Student: The target is an archaeal YokE-like PH domain-containing protein: MSYEILVEIKRHVLENYSDALLREPIIIRRRLRIYLIDGTFIDVRYANLYEYSLHWQGKNKLIRVDTAPHYPQLSSYPRHLHLFTENNVIEDEVTSIGANPVDNVRSFLEFVFRKGKDP

The starting antibody Fv is: VH: EVQLVESGGGLIQPGGSLRLSCSASEFAINDRAMTWVRQAPGKGLEWVSIITVVGRTFYADSVKGRFSISRDDSRNTLYLQMNSLRAEDTAVYYCARKQRKVVNDPDGEGRMIWGQGTMVTVSS VL: QSALTQPPSASGSPGQSVTISCTGTRSDIELINHISWYQQHPGKAPKLIISEANKRPSGVPARFSGSKSGNRASLTVSGLQTEDEADYYCSSFNSFEFRLVFGTGTKVTVL

Predicted complex (target, then binder):
């Protein structure tokens, strides 16, 4: 299940975002790493449709959406988004639990391209 | 200060079309979910449509198929295209920036911002 | 049903308390972590006064309080003042379906 999810995501990324990639995405165990042309990367983890983590690692900042149930005060609970720093936690308005993982990753990539372009 | 300014309202006959605009200042319109809310004269607030930070769109059943929400990020402007207008669409239309909760913020949330509204009258 | 149900009116004398109910479906209230209340004076845009069912944003007077139990949310205005005369709306947002719903509205009159 989770491996098949990562394979589908890898295929979509290769088919639709090849111009944004530094090299072919790699699946190691339960993680898909997507290498972006600017030298940054995105790590994708899916246990199932309801438990996932999408992490972009920039030079001095990060963007992450995950479903860990740490922030019950958020209307998106258990989803939450770390914007630029680990401590800046906001509602996740990018992904949906139970949605097609390819759609969630596409939305996350587009969000990262918009927010992560500044040094 | 953060502002939203609606325009494009007016008088239109049933079956007509109208496009509303909402110009945002002091924040990027694609940085927050944006919504349209309407209020018929003497009536309550009714949600119309929302566009998410990633451009997904959702509509109230009463307008689905007739209205279309969109934005132009380069002009920092939200739009509502209204087609096949009916008398029951007569209302003040507000654009609004949806509230966003922020953890570890003394206020605990980003403030929802409303425009002043633009009047649409559909007269038969 | 696309609207949350509120009483059409409520009234009280200065200094008294009024409570406004907001009732909806299980999916619009009971299962939702975030219920908001808005105050609207005539000719003005709505203003947020309660978020997350019971949280008061900075700058909102302490006489406003909210609660939620089951499929009912409530707004209470204690120590009613003449400036509290306005229309009040509850709202819910379902962040899984991205659906926003408003209540039918309650006109509060200060006698």
């Amino acid at each position: 299940m989770s491996y098949e999810i990562l394979v589908e995501i890898k295929r979509h990324v290769l088919e639709n975002y090849s111009d944004a990639l530094l090299r072919e995405p790699i699946i190691i165990r339960r993680r898909l790493r997507i290498y972006l042309i600017d030298g940054t990367f995105i790590d994708v983890r899916y246990a199932n449709l309801y438990e996932y983590s999408l992490h972009w690692q920039g030079k001095n900042k990060l963007i992450r959406v995950d479903t860990a149930p740490h922030y019950p005060q958020l209307s998106s609970y258990p989803r939450h988004l770390h914007l630029f720093t680990e401590n800046n936690v906001i509602e996740d308005e990018v992904t949906s639990i139970g949605a097609n993982p390819v759609d969630n990753v596409r939305s996350f990539l587009e969000f990262v391209f918009r927010k992560g372009k500044d040094p | 200060e953060v502002q939203l300014v609606e325009s494009g309202g007016g008088l239109i006959q049933p079956g007509g079309s109208l496009r509303l605009s909402c110009s945002a200042s002091e924040f990027a319109i694609n940085d927050r979910a944006m919504t349209w809310v309407r209020q018929a004269p003497g009536k309550g607030l009714e949600w119309v449509s929302i566009i998410t930070v990633v451009g997904r769109t959702f509509y109230a059943d009463s307008v689905k198929g007739r209205f279309s929400i969109s934005r132009d990020d380069s002009r920092n402007t939200l739009y509502l295209q209204m087609n096949s207008l009916r008398a029951e669409d007569t209302a003040v239309y507000y654009c609004a920036r949806k509230q966003r909760k922020v953890v570890n913020d003394p206020d605990g949330e980003g403030r929802m911002i409303w425009g002043q509204g633009t009047m649409v009258t559909v007269s038969s | 049903q696309s609207a949350l149900t509120q009483p059409p009116s409520a009234s009280g004398s200065p200094g008294q308390s009024v409570t406004i109910s907001c009732t909806g479906t299980r999916s619009d209230i009971e299962l939702i972590n975030h219920i908001s209340w808005y105050q609207q004076h005539p000719g003005k845009a709505p203003k947020l006064i309660i978020s997350e069912a019971n949280k008061r944003p900075s700058g909102v007077p302490a006489r406003f309080s909210g609660s939620k139990s089951g499929n009912r949310a409530s707004l209470t205005v204690s120590g009613l003042q003449t400036e509290d005369e306005a229309d009040y709306y509850c709202s819910s947002f379902n962040s899984f379906e991205f659906r926003l719903v408003f209540g039918t509205g309650t006109k509060v009159t200060v006698l």

Tutor: Every structure and effect on binding here is a computed prediction, presumably reasonable but not measured.

Student: Numbering each chain sequentially, is the heavy K98N mutant predicted to lose affinity?

Tutor: Yes, predicted affinity falls, so the starting design remains our reference. Neither version can be placed reliably on the target, so no contacts explain the loss.

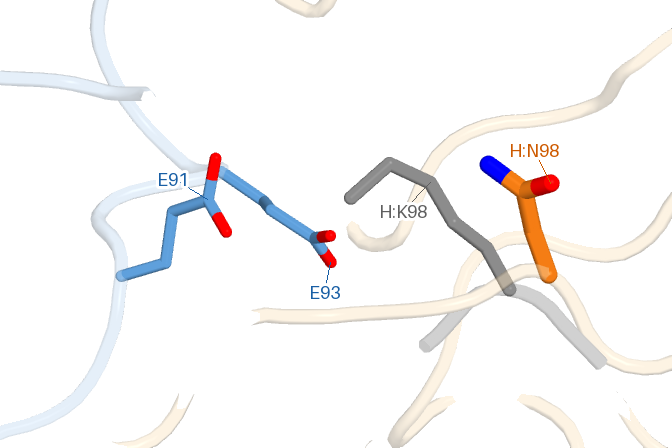
Heavy K98N, with the old side chain in gray, the new one in orange, and target E91 and E93 in blue. Only one of the repeated predictions is pictured each time, with dashes for its possible hydrogen bonds; the description keeps to bonds found in a majority of the models.

Student: Light F96, in CDR-L3, likewise has no reliable contacts. Does modelled binding get worse or better with light F96N?

Tutor: Far better, most likely, and this becomes the reference. The antibody now has a definite pose, with light N96 lying against target S96 and I97. Its backbone hydrogen-bonds to the serine, and its side chain to the isoleucine's backbone. An amide probably suits this loop because it offers bonds that a phenyl ring cannot.

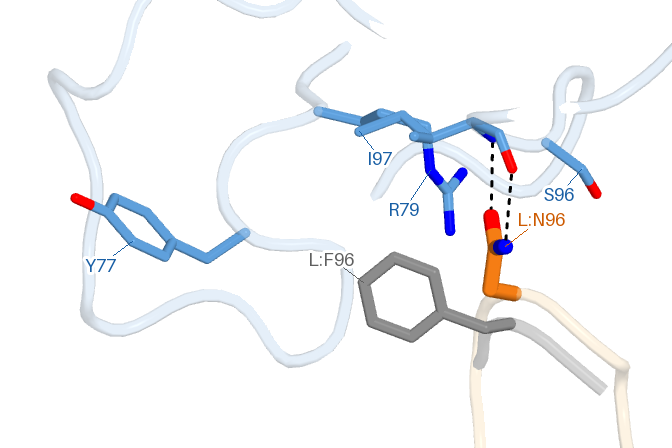
Light F96N with target Y77, R79, S96 and I97.

Student: Neither light E30 in CDR-L1 nor light A53 in CDR-L2 touches the target consistently. Does light E30R + A53V outperform the reference?

Tutor: Yes, it is predicted to, and both substitutions carry forward. Light R30 hydrogen-bonds to the backbone of target Y77, while light V53 finds no steady partner. Arginine's reach and donor groups may explain the gain, but the substitutions come together, and other contacts shift: heavy R56 gains a bond to target S96 as light N96 loses its own.

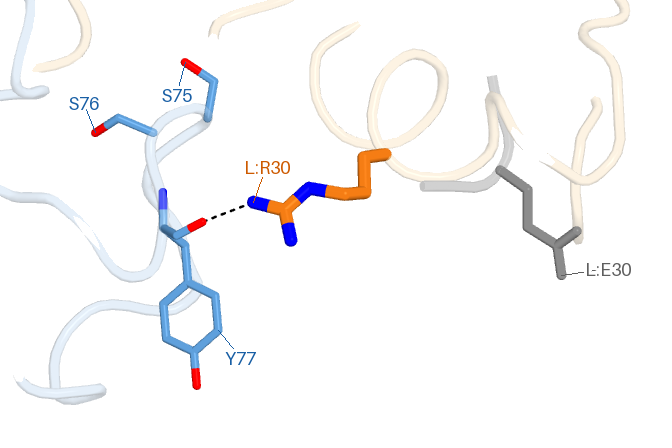
Light E30R with target S75, S76 and Y77, the earlier binder overlaid on the mutant's pose.

Student: Heavy V103 rests against target Y71, Q73, L74 and V89, pairing backbones with the last. Light S95 touches target S76 and bonds to target R79, and light F98 lies on target E93. Does heavy R56N + V103G with light S95T + F98I lose affinity?

Tutor: Yes, the predicted loss is large, and none of these is kept. The pose becomes uncertain. Glycine at heavy 103 plausibly removes hydrophobic packing and loosens CDR-H3, but no single substitution can be blamed.

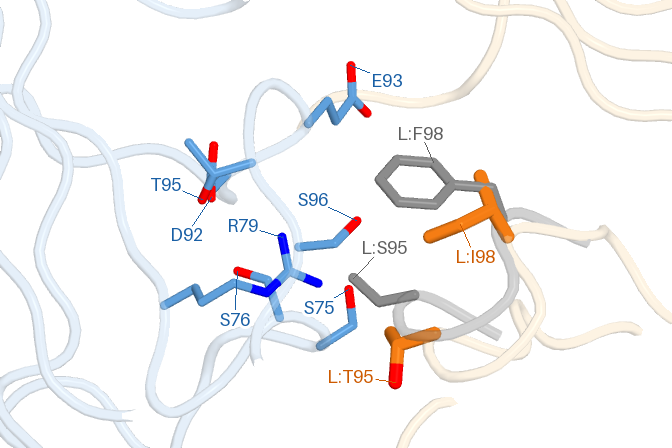
Light S95T + F98I overlaid on the reference pose, with target S76, R79 and E93 among the neighbours.

Student: In CDR-H3, heavy K98 forms salt bridges with target E91 and E93, and heavy R100 touches target I90 and E91. Light F93 grazes target E91, and light F98 still meets target E93. Is binding worse or better with heavy K98R + R100P and light F93Y + F98Y together?

Tutor: Better, by the prediction, making this the reference. Heavy R98 keeps both bridges, heavy P100 sits against the same glutamates, and light Y93 stays peripheral. Light Y98 adds packing against target T95 and hydrogen bonds to the backbone of target V94 and T95. Light N96 also regains target S96, while heavy R56 loses that bond. The hydroxyl of light Y98 may help, as may proline stiffening its loop, but neither is isolated.

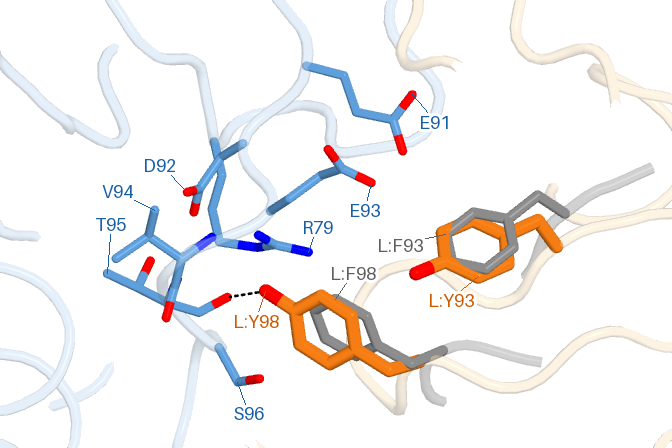
Light F93Y + F98Y with target R79 and the stretch from E91 to S96.

Student: The backbone of heavy N30, in CDR-H1, bonds to target R114, and light H34 touches target S75. Does heavy N30E + light H34F outperform the reference?

Tutor: No, they are predicted to perform alike, so the reference stands. Heavy E30 keeps the backbone bond and leans on target R114, while light F34 spreads across target Q73, L74 and S75. The added contact brings no evident benefit.

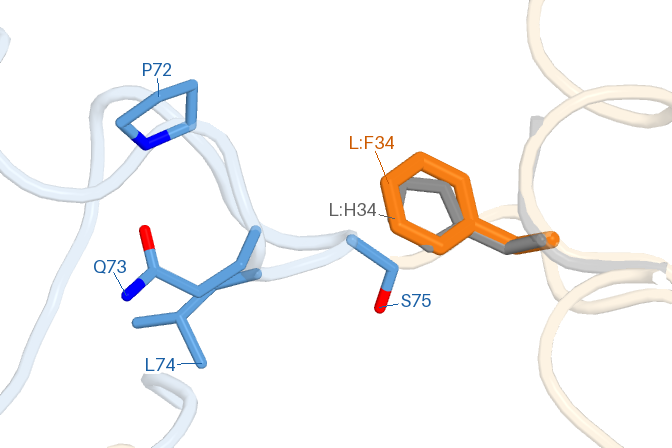
Light H34F with target P72, Q73, L74 and S75.

Student: Heavy A33 only brushes target E93. Does the heavy A33K mutant lose affinity?

Tutor: Yes, predicted affinity drops sharply, so alanine stays. The lysine does form a salt bridge with target E93, but heavy D31 loses its bridge to target R114, and heavy R71 ends up near that like-charged arginine. The longer side chain probably shifts the heavy chain at a cost its new bridge cannot repay.

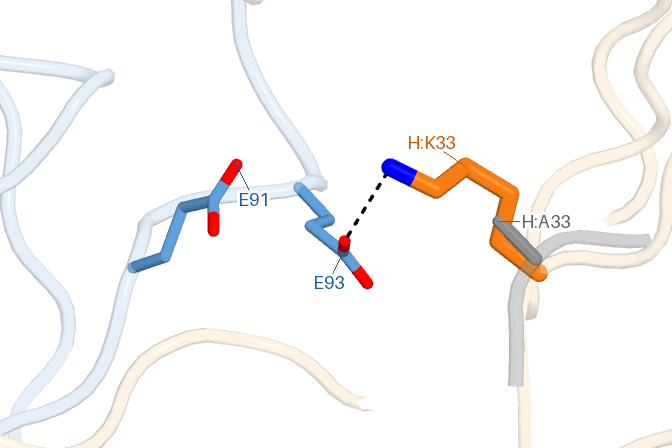
Heavy A33K with target E91 and E93.

Student: Heavy M112, in CDR-H3, has no lasting contact with the target. Does binding get worse or better with heavy M112W?

Tutor: Most likely neither, as modelled, and methionine stays. Tryptophan finds no steady partner either. Target E93 trades contacts with heavy R98 and P100 for others with heavy V53 and light Y98, changes that may cancel out.

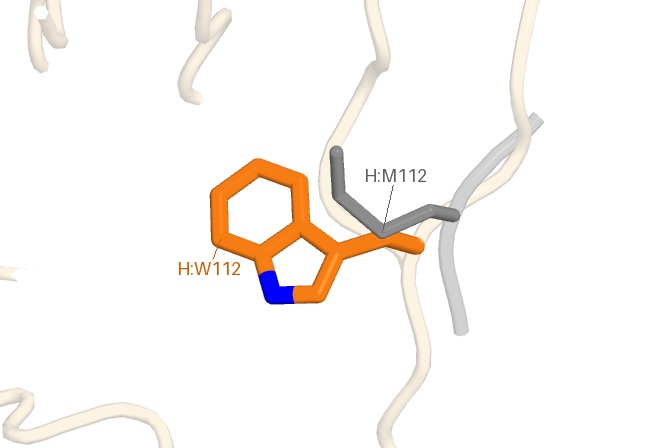
Heavy M112W, with no target residue near enough to show.

Student: Heavy V54, in CDR-H2, nestles against target V94, S107 and F111, while light Y98 bonds to the target's backbone. Does heavy V54N + light Y98F outperform the reference?

Tutor: No, it is predicted to underperform by a wide margin and is dropped. Heavy N54 bonds to the backbone of target S107 but leaves target V94. Light F98 retains only its packing on target E93, and the bridge from heavy D31 to target R114 breaks again. A polar group on a largely hydrophobic patch and the missing hydroxyl could both contribute.

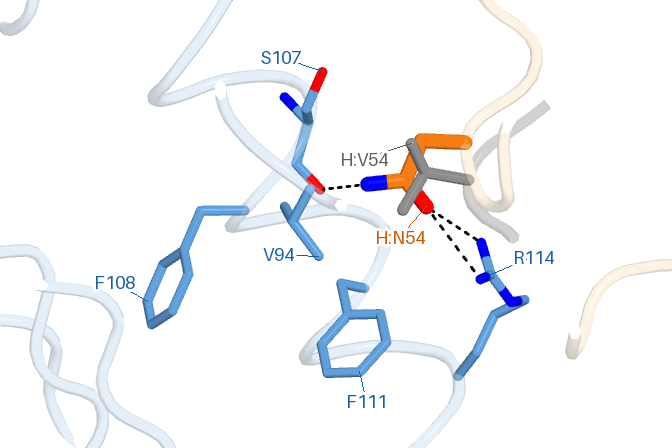
Heavy V54N with target V94, S107, F108, F111 and R114.

Student: Light Y93 just skims target S75 and E91. Does light Y93H lose affinity?

Tutor: No, predicted affinity is preserved, and the reference is unchanged. Histidine skims the same residues, though light S95 loses a bond to the backbone of target S75. Such a marginal position seems to accept either ring.

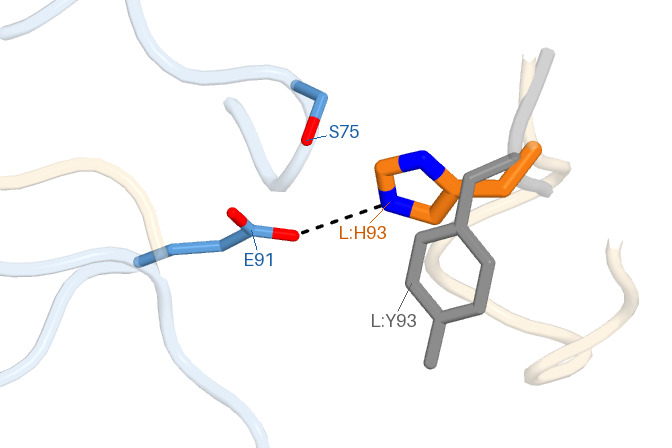
Light Y93H with target S75 and E91.

Student: Heavy R98 bridges target E91 and E93. Is binding worse or better with the reversion, heavy R98K?

Tutor: Neither is expected, so arginine stays. Lysine makes both bridges too, suggesting that the charge matters more than the group carrying it.

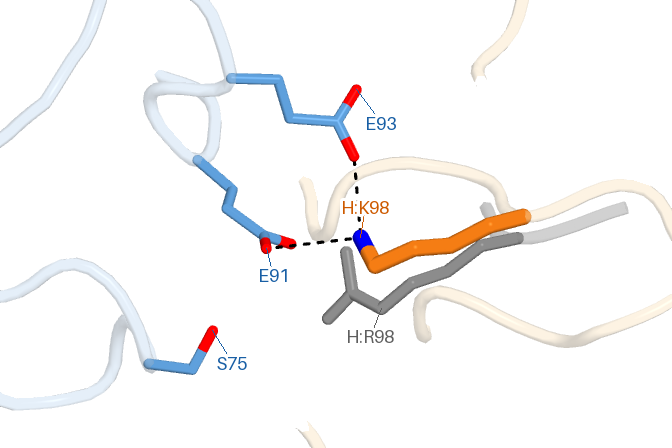
Heavy R98K with target S75, E91 and E93.

Student: Heavy R56 now only grazes target V94, T95, S96 and S107, and light I35 has no consistent contact. Does heavy R56T + light I35V outperform the reference?

Tutor: No, their computed binding is similar, and neither substitution is adopted. Heavy T56 brushes only target S107, and light V35 remains uninvolved. Both positions appear to contribute little.

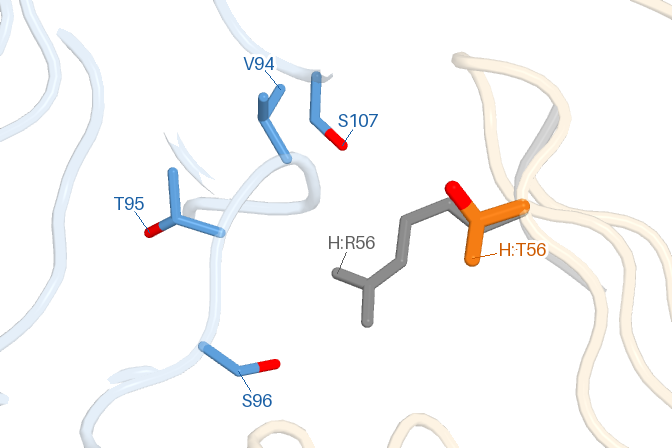
Heavy R56T with target V94, T95, S96 and S107.

Student: Returning to the arginine that bridges target E91 and E93, does heavy R98Y lose affinity?

Tutor: Yes, modelled affinity is lower, so the reference holds. Tyrosine touches and hydrogen-bonds to target E91, but both salt bridges vanish. Since lysine serves equally well as arginine, and asparagine hurts the starting design, this position probably needs a positive charge.

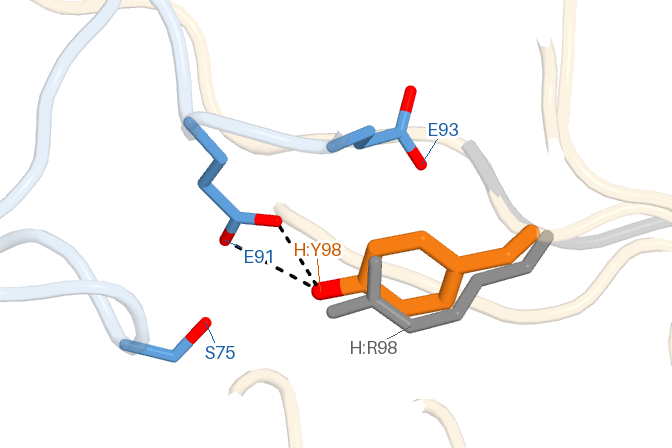
Heavy R98Y with target S75, E91 and E93.

Student: Light S95 touches target S76 and hydrogen-bonds to target R79 and the backbone of target S75. Does binding get worse or better with light S95V?

Tutor: Worse, the prediction says, so serine stays. Valine lies against target S75 and S76, and its backbone still bonds to target R79, but the side-chain bonds are gone. Heavy N30 and D31 also lose their bonds to target R114. The hydroxyl likely helps seat the antibody on this polar loop.

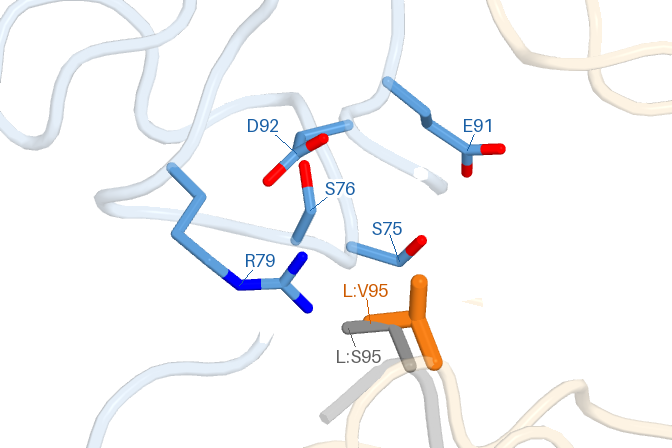
Light S95V with target S75, S76, R79, E91 and D92.

Student: Heavy N30 bonds through its backbone to target R114, and heavy A33 scarcely reaches target E93. Does heavy N30S + A33K outperform the reference?

Tutor: No, it is expected to underperform and is set aside. Heavy K33 again bridges to target E93, while target R114 loses heavy D31, nears heavy R71 and only brushes heavy S30. The resemblance to heavy A33K alone points to the lysine.

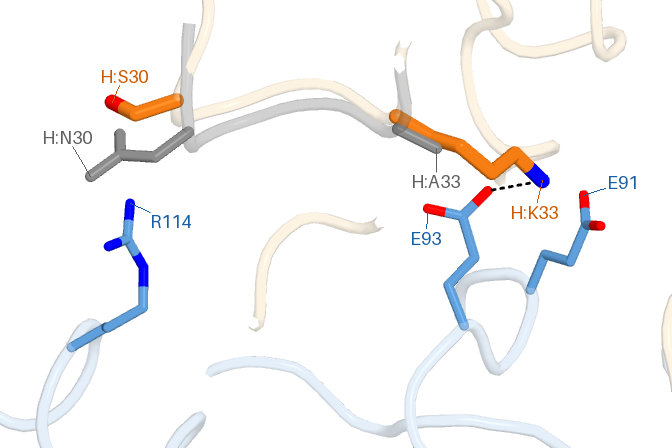
Heavy N30S + A33K with target E91, E93 and R114.

Student: Which design comes out best overall?

Tutor: The one carrying heavy K98R + R100P and light E30R + A53V + F93Y + F96N + F98Y. It has a well-defined modelled interface and is predicted to bind far better than the start: VH: EVQLVESGGGLIQPGGSLRLSCSASEFAINDRAMTWVRQAPGKGLEWVSIITVVGRTFYADSVKGRFSISRDDSRNTLYLQMNSLRAEDTAVYYCARRQPKVVNDPDGEGRMIWGQGTMVTVSS VL: QSALTQPPSASGSPGQSVTISCTGTRSDIRLINHISWYQQHPGKAPKLIISEVNKRPSGVPARFSGSKSGNRASLTVSGLQTEDEADYYCSSYNSNEYRLVFGTGTKVTVL

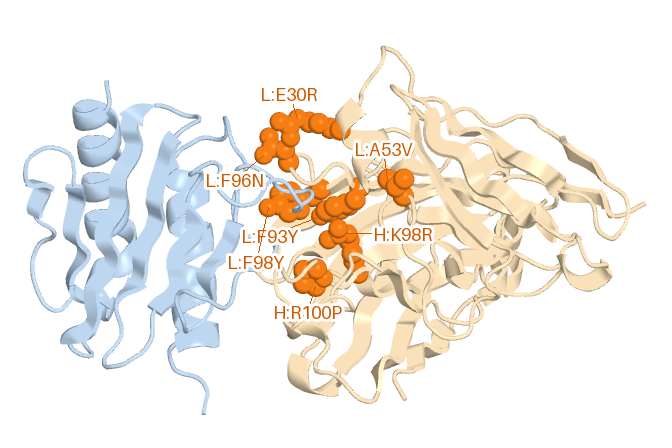
The final complex, with the target pale blue, the binder pale orange, and side chains that differ from the start as orange spheres.

Student: What does this target want from a binder?

Tutor: The predictions favor hydrogen-bonding side chains in CDR-L3, facing the target's loops: most clearly asparagine at light 96, then serine at light 95 and probably tyrosine at light 98. Arginine at light 30 may also help. Heavy 98 does best with arginine or lysine facing target E91 and E93.

Valines at heavy 54 and 103 appear to suit the hydrophobic patches around target F111 and V89, respectively, though neither is varied alone. Acidic heavy D31 complements the target's helical R114 and K115.

The predictions argue against phenylalanine at light 96, valine at light 95, a neutral residue at heavy 98 and lysine at heavy 33, where a small side chain seems to preserve the surrounding contacts.